Designing a minibinder for a Chryseobacterium tetratricopeptide repeat protein

How does a small protein grip a surface that is partly oily and partly charged? This site, on a tetratricopeptide repeat protein from an unclassified Chryseobacterium, presents hydrophobic side chains along a helix and nearby loop and strands, with lysines and arginine among them. A binder must cover the former without stranding the latter away from water. All structures and binding outcomes here are computed, and none has been measured.

The target sequence is: MKKINIILFLVYFTLGLSQEVNLKDLYSKKEYDKAIKLAQTTLISSPEDFETQLILLKIYNSKCDYRAANALLAKMSSSDERFLIESLKTNYGLGNTKEAKRIYDQLIKDSKNEVLKKELLKFGLVTGLDPIYDDWKIKETQNIVFHFQQTVSEEKMRNIIVSRQKAFEKINNFFNSLLPKKIDFFV

The starting 68-residue binder is: MPKKIILKQKDKNGELTIPVDAENEENRKRFEEGKENVKKAIKEKGLKAKFKAVKKDGEDVEEFIEEE

Predicted starting complex, target first:
Amino acid sequence: MKKINIILFLVYFTLGLSQEVNLKDLYSKKEYDKAIKLAQTTLISSPEDFETQLILLKIYNSKCDYRAANALLAKMSSSDERFLIESLKTNYGLGNTKEAKRIYDQLIKDSKNEVLKKELLKFGLVTGLDPIYDDWKIKETQNIVFHFQQTVSEEKMRNIIVSRQKAFEKINNFFNSLLPKKIDFFV
Amino acid sequence: MPKKIILKQKDKNGELTIPVDAENEENRKRFEEGKENVKKAIKEKGLKAKFKAVKKDGEDVEEFIEEE
């Protein structure tokens, strides 16, 4: 009379497919809180599901939660270009500039995916990792890495360094040490 | 509820712009506590700062802007 076991199996199978589709849909709609919860639930039963881990990594980087992103990176290992790009973003966001530059240079050299390469080139320009910045002067304070064009005078560099470090400290003091340790500033 | 906070400081030497995740509970707490510090500084010391809500790429963003 009843095929309850077959129906329950189909319902569970359908629910599994719906959860994967929902995660990608939540991410594409930028419903990050819901996406994080669903991804974390999925990872309880499937701890090494690469596509779920990758979406979660993308969400953490999009939210500038580089500490959470880095904790997730420690559990992953991949040569997938999508993963390496997220690893680049995380390392840059943490101020691991040498590691970020290494990953960036490798990706620019080796990438064969036109969409990812366009995204990577844009990232390089806004972060200072692009080779066009290689001959810029680098000055560093406790909280800021300054990138100066060769044409910027010593007096102007000195004034900018003092004022921008003071600005960083003022903002950070208002907001109880909310800011990251290091940021990049381009002149 | 905003998803992103942006902290800006401007003067003749440039603009410092720092994004912060507003969905992180600790970040939101520190930002809201900092709002009270800023409001006092505006009232008592004439700090030129403001908070505004904007929409960027379909997301709600709250900006702090201090200008010297």

Each design makes one change to the incumbent, the best binder so far, which at first is the starting sequence.

What happens when binder Gly34, in the helix and just grazing target Phe174 and Phe175, changes to Tyr? By the model, the design is far less likely to bind, and no reliable pose emerges. Glycine probably leaves room for the target's rings to approach the helix, room that a tyrosine would fill.

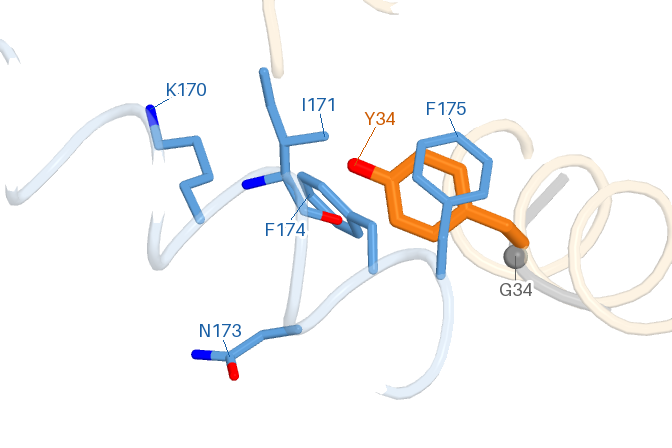
Gly34 to Tyr, overlaid on the earlier pose near target Phe174 and Phe175, with the old side chain gray, the new one orange and target residues blue. The close-ups each come from a single predicted structure, whose polar contacts are dashed; a bond that most other predictions lack is treated as absent in the text.

Binder Val38, a turn further along, rests against target Phe174. What does Val38 to Arg do? The predicted chance of binding stays about the same, so the incumbent remains. Arginine touches both Phe174 and Phe175, while binder Asp21 loses its salt bridge to target Lys63. The arginine's hydrocarbon stem can plausibly stand in for valine.

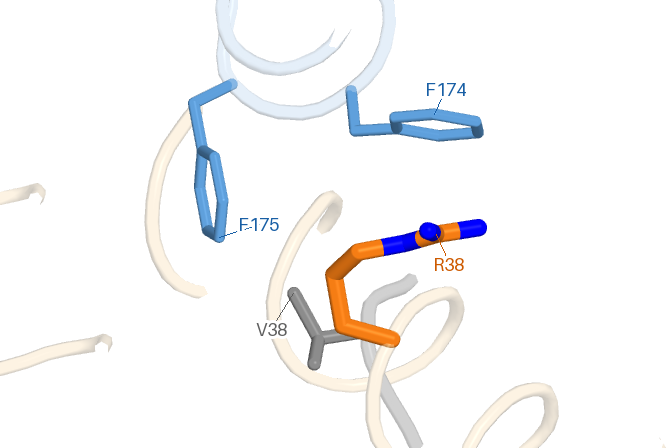
Val38 to Arg, with target Phe174 and Phe175.

Binder Glu33, also in the helix, hydrogen bonds to target Asn176. How does Glu33 to Met fare? The model finds it about as likely to bind, and the change is not kept. Methionine only brushes Asn176, suggesting that this hydrogen bond contributes little, perhaps because water offers equally good partners.

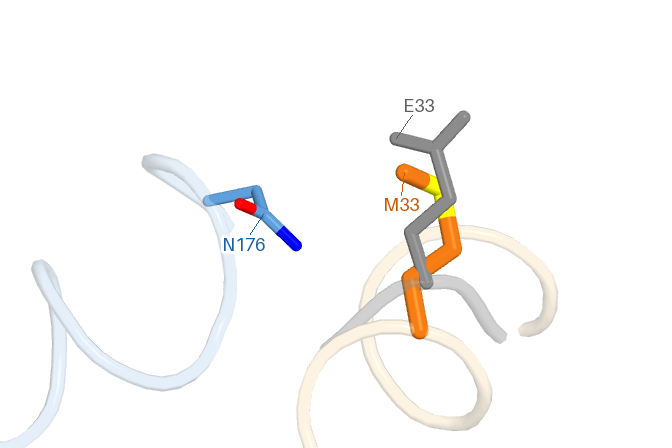
Glu33 to Met, with target Asn176.

The helix's Phe31 lies against target Phe175. What follows from Phe31 to Tyr, which adds a hydroxyl? This design is more likely to bind, by the model, and becomes the incumbent. The ring still meets Phe175, binder Glu26 now touches target Leu178, and binder Asn27 hydrogen bonds to that leucine's backbone. The helix may sit better, but those same contacts appeared with Arg38 without benefit, so they are not a full explanation.

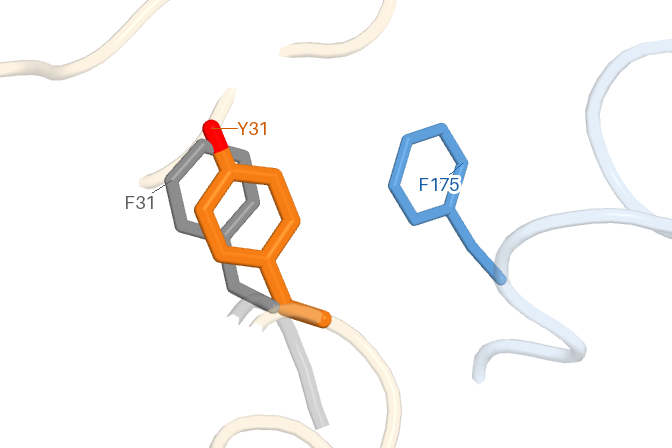
Phe31 to Tyr, with target Phe175.

Binder Gln9, on the first strand, hydrogen bonds to target Arg164 and leans on Ala167 and Ile171. What of Gln9 to Leu? Binding becomes far less likely in the model. Leucine keeps the nonpolar contacts but cannot make the hydrogen bond, and the new contacts with target Leu178 disappear. The position seems to need a polar tip for the arginine.

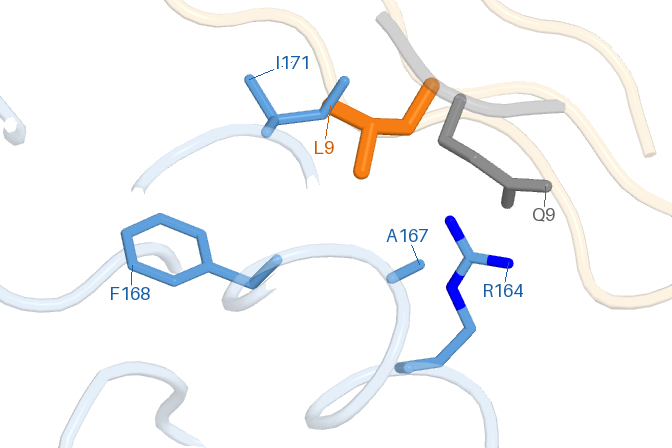
Gln9 to Leu, with target Arg164, Ala167, Phe168 and Ile171.

In the following loop, binder Asp11 forms a salt bridge with target Arg164. How does Asp11 to Gln turn out? The model rates it much less likely to bind. Glutamine hydrogen bonds to target Ser163 and Arg164, but binder Gln9 and Asn13 lose their own bonds to that pair. A neutral amide apparently cannot replace the short, charged side chain that organizes this loop.

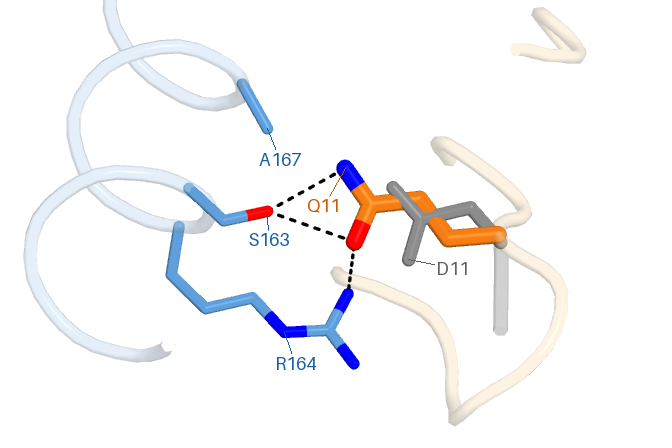
Asp11 to Gln, with target Ser163, Arg164 and Ala167.

From the helix, binder Arg30 hydrogen bonds to the backbone of target Asn176 and lies along Asn176 and Leu178. What comes of Arg30 to Val? The modelled likelihood of binding drops sharply. Valine touches Phe175 and Leu178, but the backbone bond is gone, as is the one from binder Asn27. Arginine's reach and hydrogen-bond donors probably fasten the helix to this target loop.

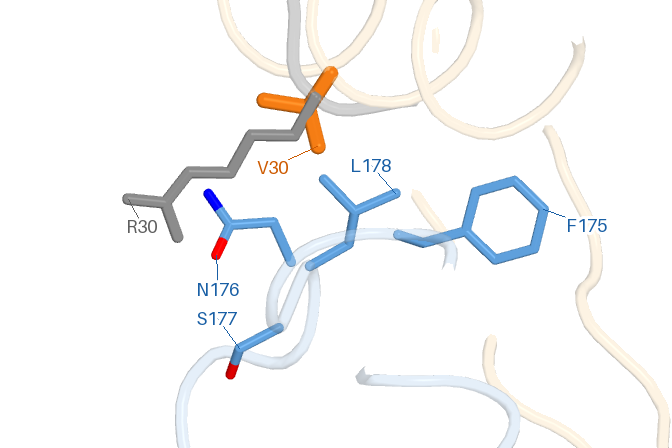
Arg30 to Val, with target Phe175, Asn176, Ser177 and Leu178.

Binder Glu59, on the fourth strand, touches target Lys30. What if the charge is reversed, Glu59 to Lys? By the model, the design is less likely to bind. The new lysine finds no lasting partner on the target, and repulsion between the two positive charges is a likely reason.

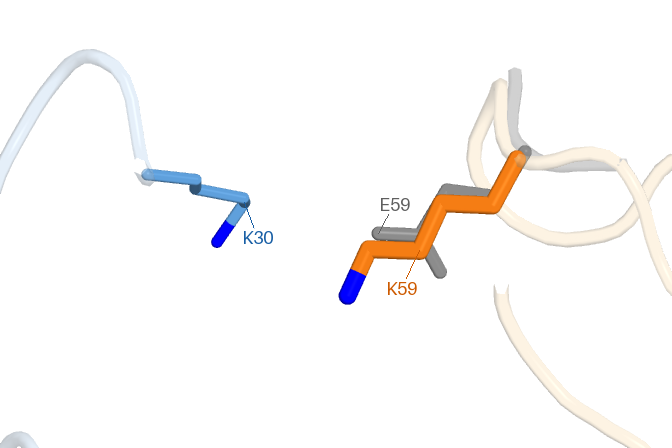
Glu59 to Lys, with target Lys30 and the old binder overlaid on the new pose.

On the second strand, binder Leu16 nestles against target Ala167 and Phe168. Where does Leu16 to Asp lead? It is far less likely to bind, by the model, which cannot place it with confidence. A carboxylate on this hydrophobic patch would presumably shed water while losing the leucine's packing.

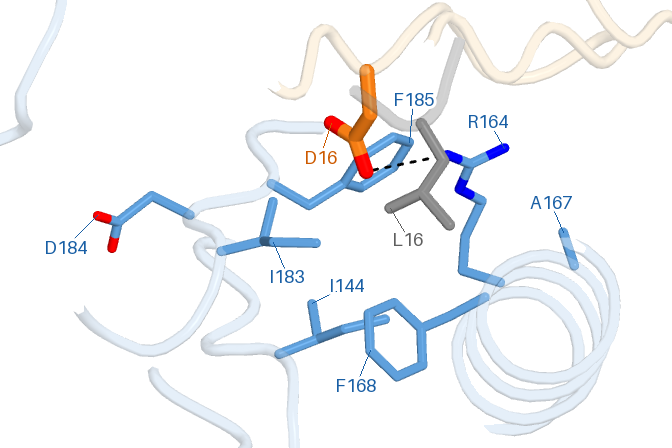
Leu16 to Asp, with target residues including Ala167, Phe168, Ile183 and Phe185.

Binder Phe64, on the fourth strand, is another neighbor of target Phe175. What is the effect of Phe64 to Leu? The prediction makes binding much less likely. Leucine still reaches Phe175, but binder Phe51 no longer does. The larger, flat ring may be needed to shape the hydrophobic cluster around that target residue.

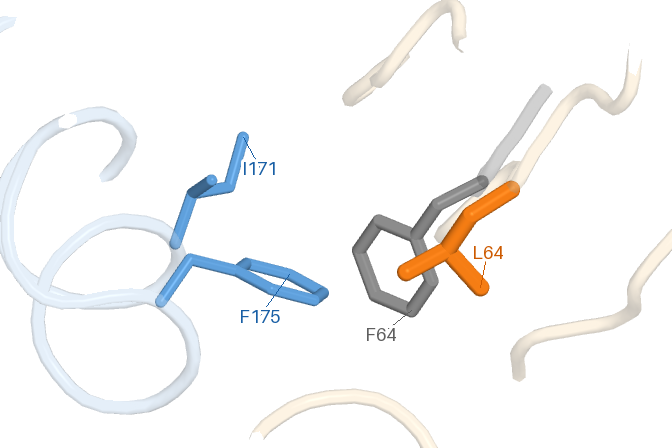
Phe64 to Leu, with target Ile171 and Phe175.

Binder Thr17, on the second strand, only skims target Ile183. How does the model judge Thr17 to Tyr? It finds the design far less likely to bind. Tyrosine also just skims Ile183, while binder Glu26, Asn27 and Phe51 lose target contacts. Nothing at the changed site explains this, though the branched threonine may help hold the strand's shape.

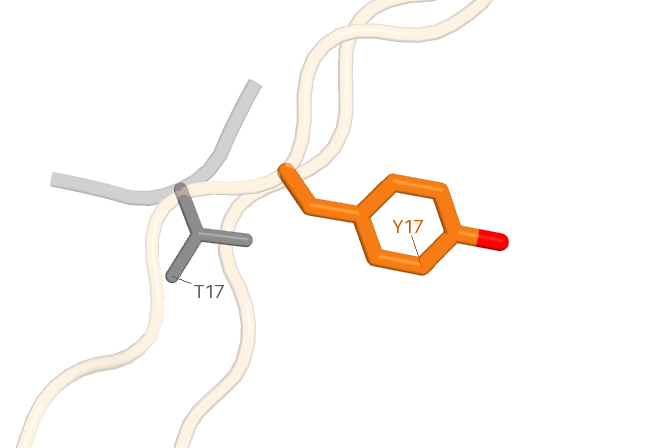
Thr17 to Tyr, with no target residue close enough to draw.

Binder Pro19, just past that strand, lightly touches target Leu179 and Ile183. What happens with Pro19 to Leu? The predicted chance of binding falls steeply. Leucine makes no stable target contact, and binder Gln9 and Asn13 lose their hydrogen bonds to target Arg164 and Ser163. Proline's restricted backbone may keep the preceding strand and loop in position.

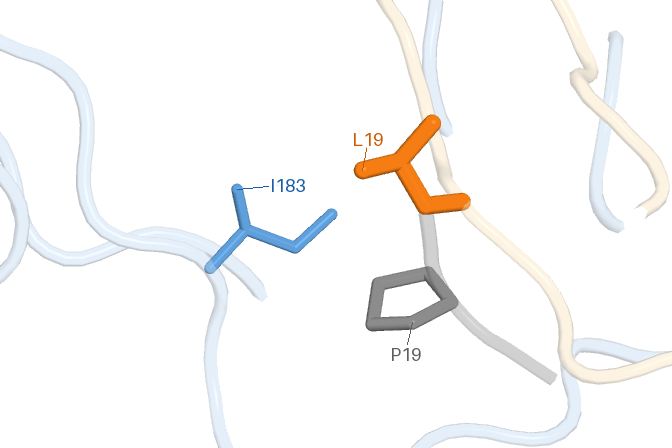
Pro19 to Leu, with target Ile183.

Next door, binder Val20 sits against target Ser177. What about Val20 to Pro? The model makes this design more likely to bind, and it replaces the incumbent, carrying Tyr31 along. Proline gives up the Ser177 contact and merely grazes target Cys64. The contacts do not explain the gain, but a stiffer loop could favor the bound shape.

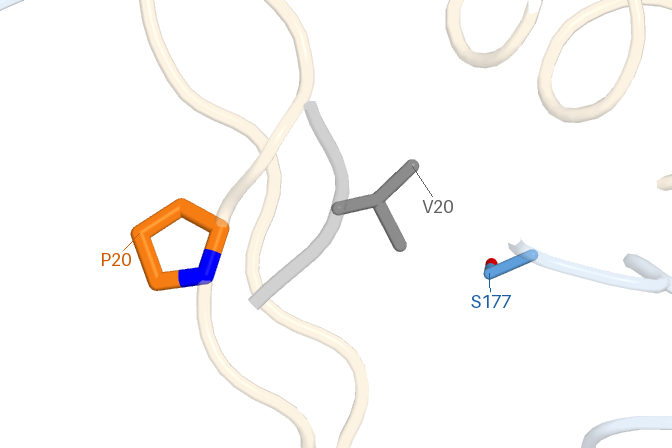
Val20 to Pro, with target Ser177.

Binder Asp60, on the fourth strand, has no persistent target contact. What results from Asp60 to Glu, longer by one carbon? Binding is far less likely, by the model, and no dependable pose is found. The interface offers no explanation, so aspartate may matter to the binder's own fold.

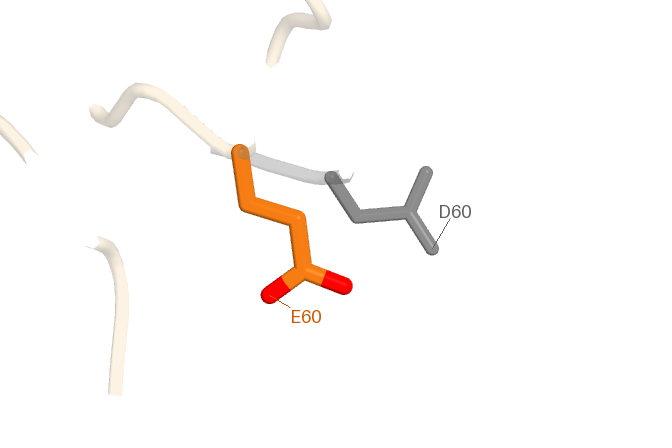
Asp60 to Glu, overlaid on the earlier pose, with no target residue close enough to draw.

Binder Gln9 still bonds to target Arg164 while lying over Ala167 and Ile171. How does Gln9 to Asn, a shorter amide, fare? The model judges it much less likely to bind and settles on no clear pose. Taken with the leucine result, this suggests that the position needs both glutamine's length and its polar end.

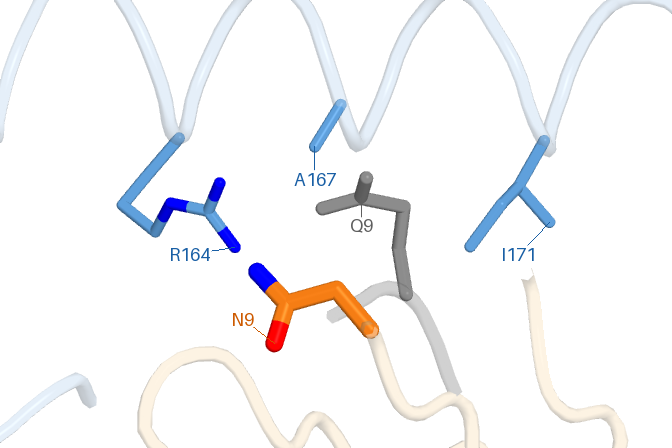
Gln9 to Asn, overlaid on the earlier pose near target Arg164, Ala167 and Ile171.

The best design combines Phe31 to Tyr with Val20 to Pro. By the model, it has a confidently placed interface and is far more likely to bind than the starting binder.

Its sequence is: MPKKIILKQKDKNGELTIPPDAENEENRKRYEEGKENVKKAIKEKGLKAKFKAVKKDGEDVEEFIEEE

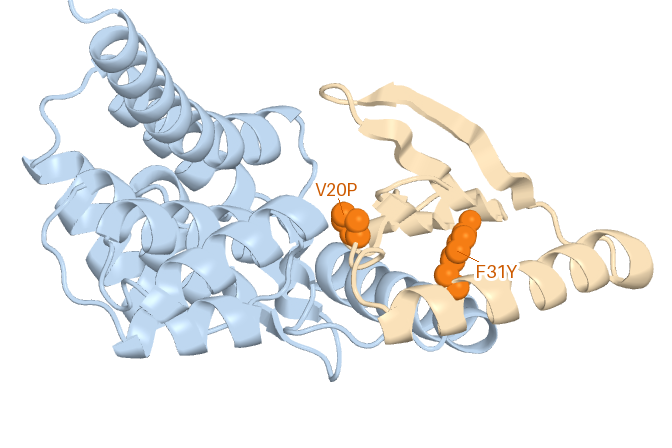
The final complex, with the target pale blue, the binder pale orange and the changed side chains as orange spheres.

What, then, does this target want? The predictions favor hydrophobic cover along its helix. Binder Leu16 and Ile18 meet target Phe168, while Leu7, Tyr31, Phe51 and Phe64 gather around target Phe175. Tyrosine is preferred to phenylalanine at binder position 31, and phenylalanine to leucine at 64. Binder Gly34 is best left small, whereas positions 33 and 38 tolerate the substitutes tried.

Around that core, the predictions favor polar groups of the proper length and charge: binder Gln9 and Asp11 for target Arg164, binder Arg30 for the backbone of target Asn176, and an acid at binder position 59 for target Lys30, a pair that forms a salt bridge in the final model. They also favor prolines at binder positions 19 and 20, and keeping Thr17 and Asp60 although these hardly meet the target, if at all. They disfavor putting charge on the patch beneath Leu16, facing lysine with lysine, and trading the bonds to Arg164 or the Asn176 backbone for nonpolar contact alone.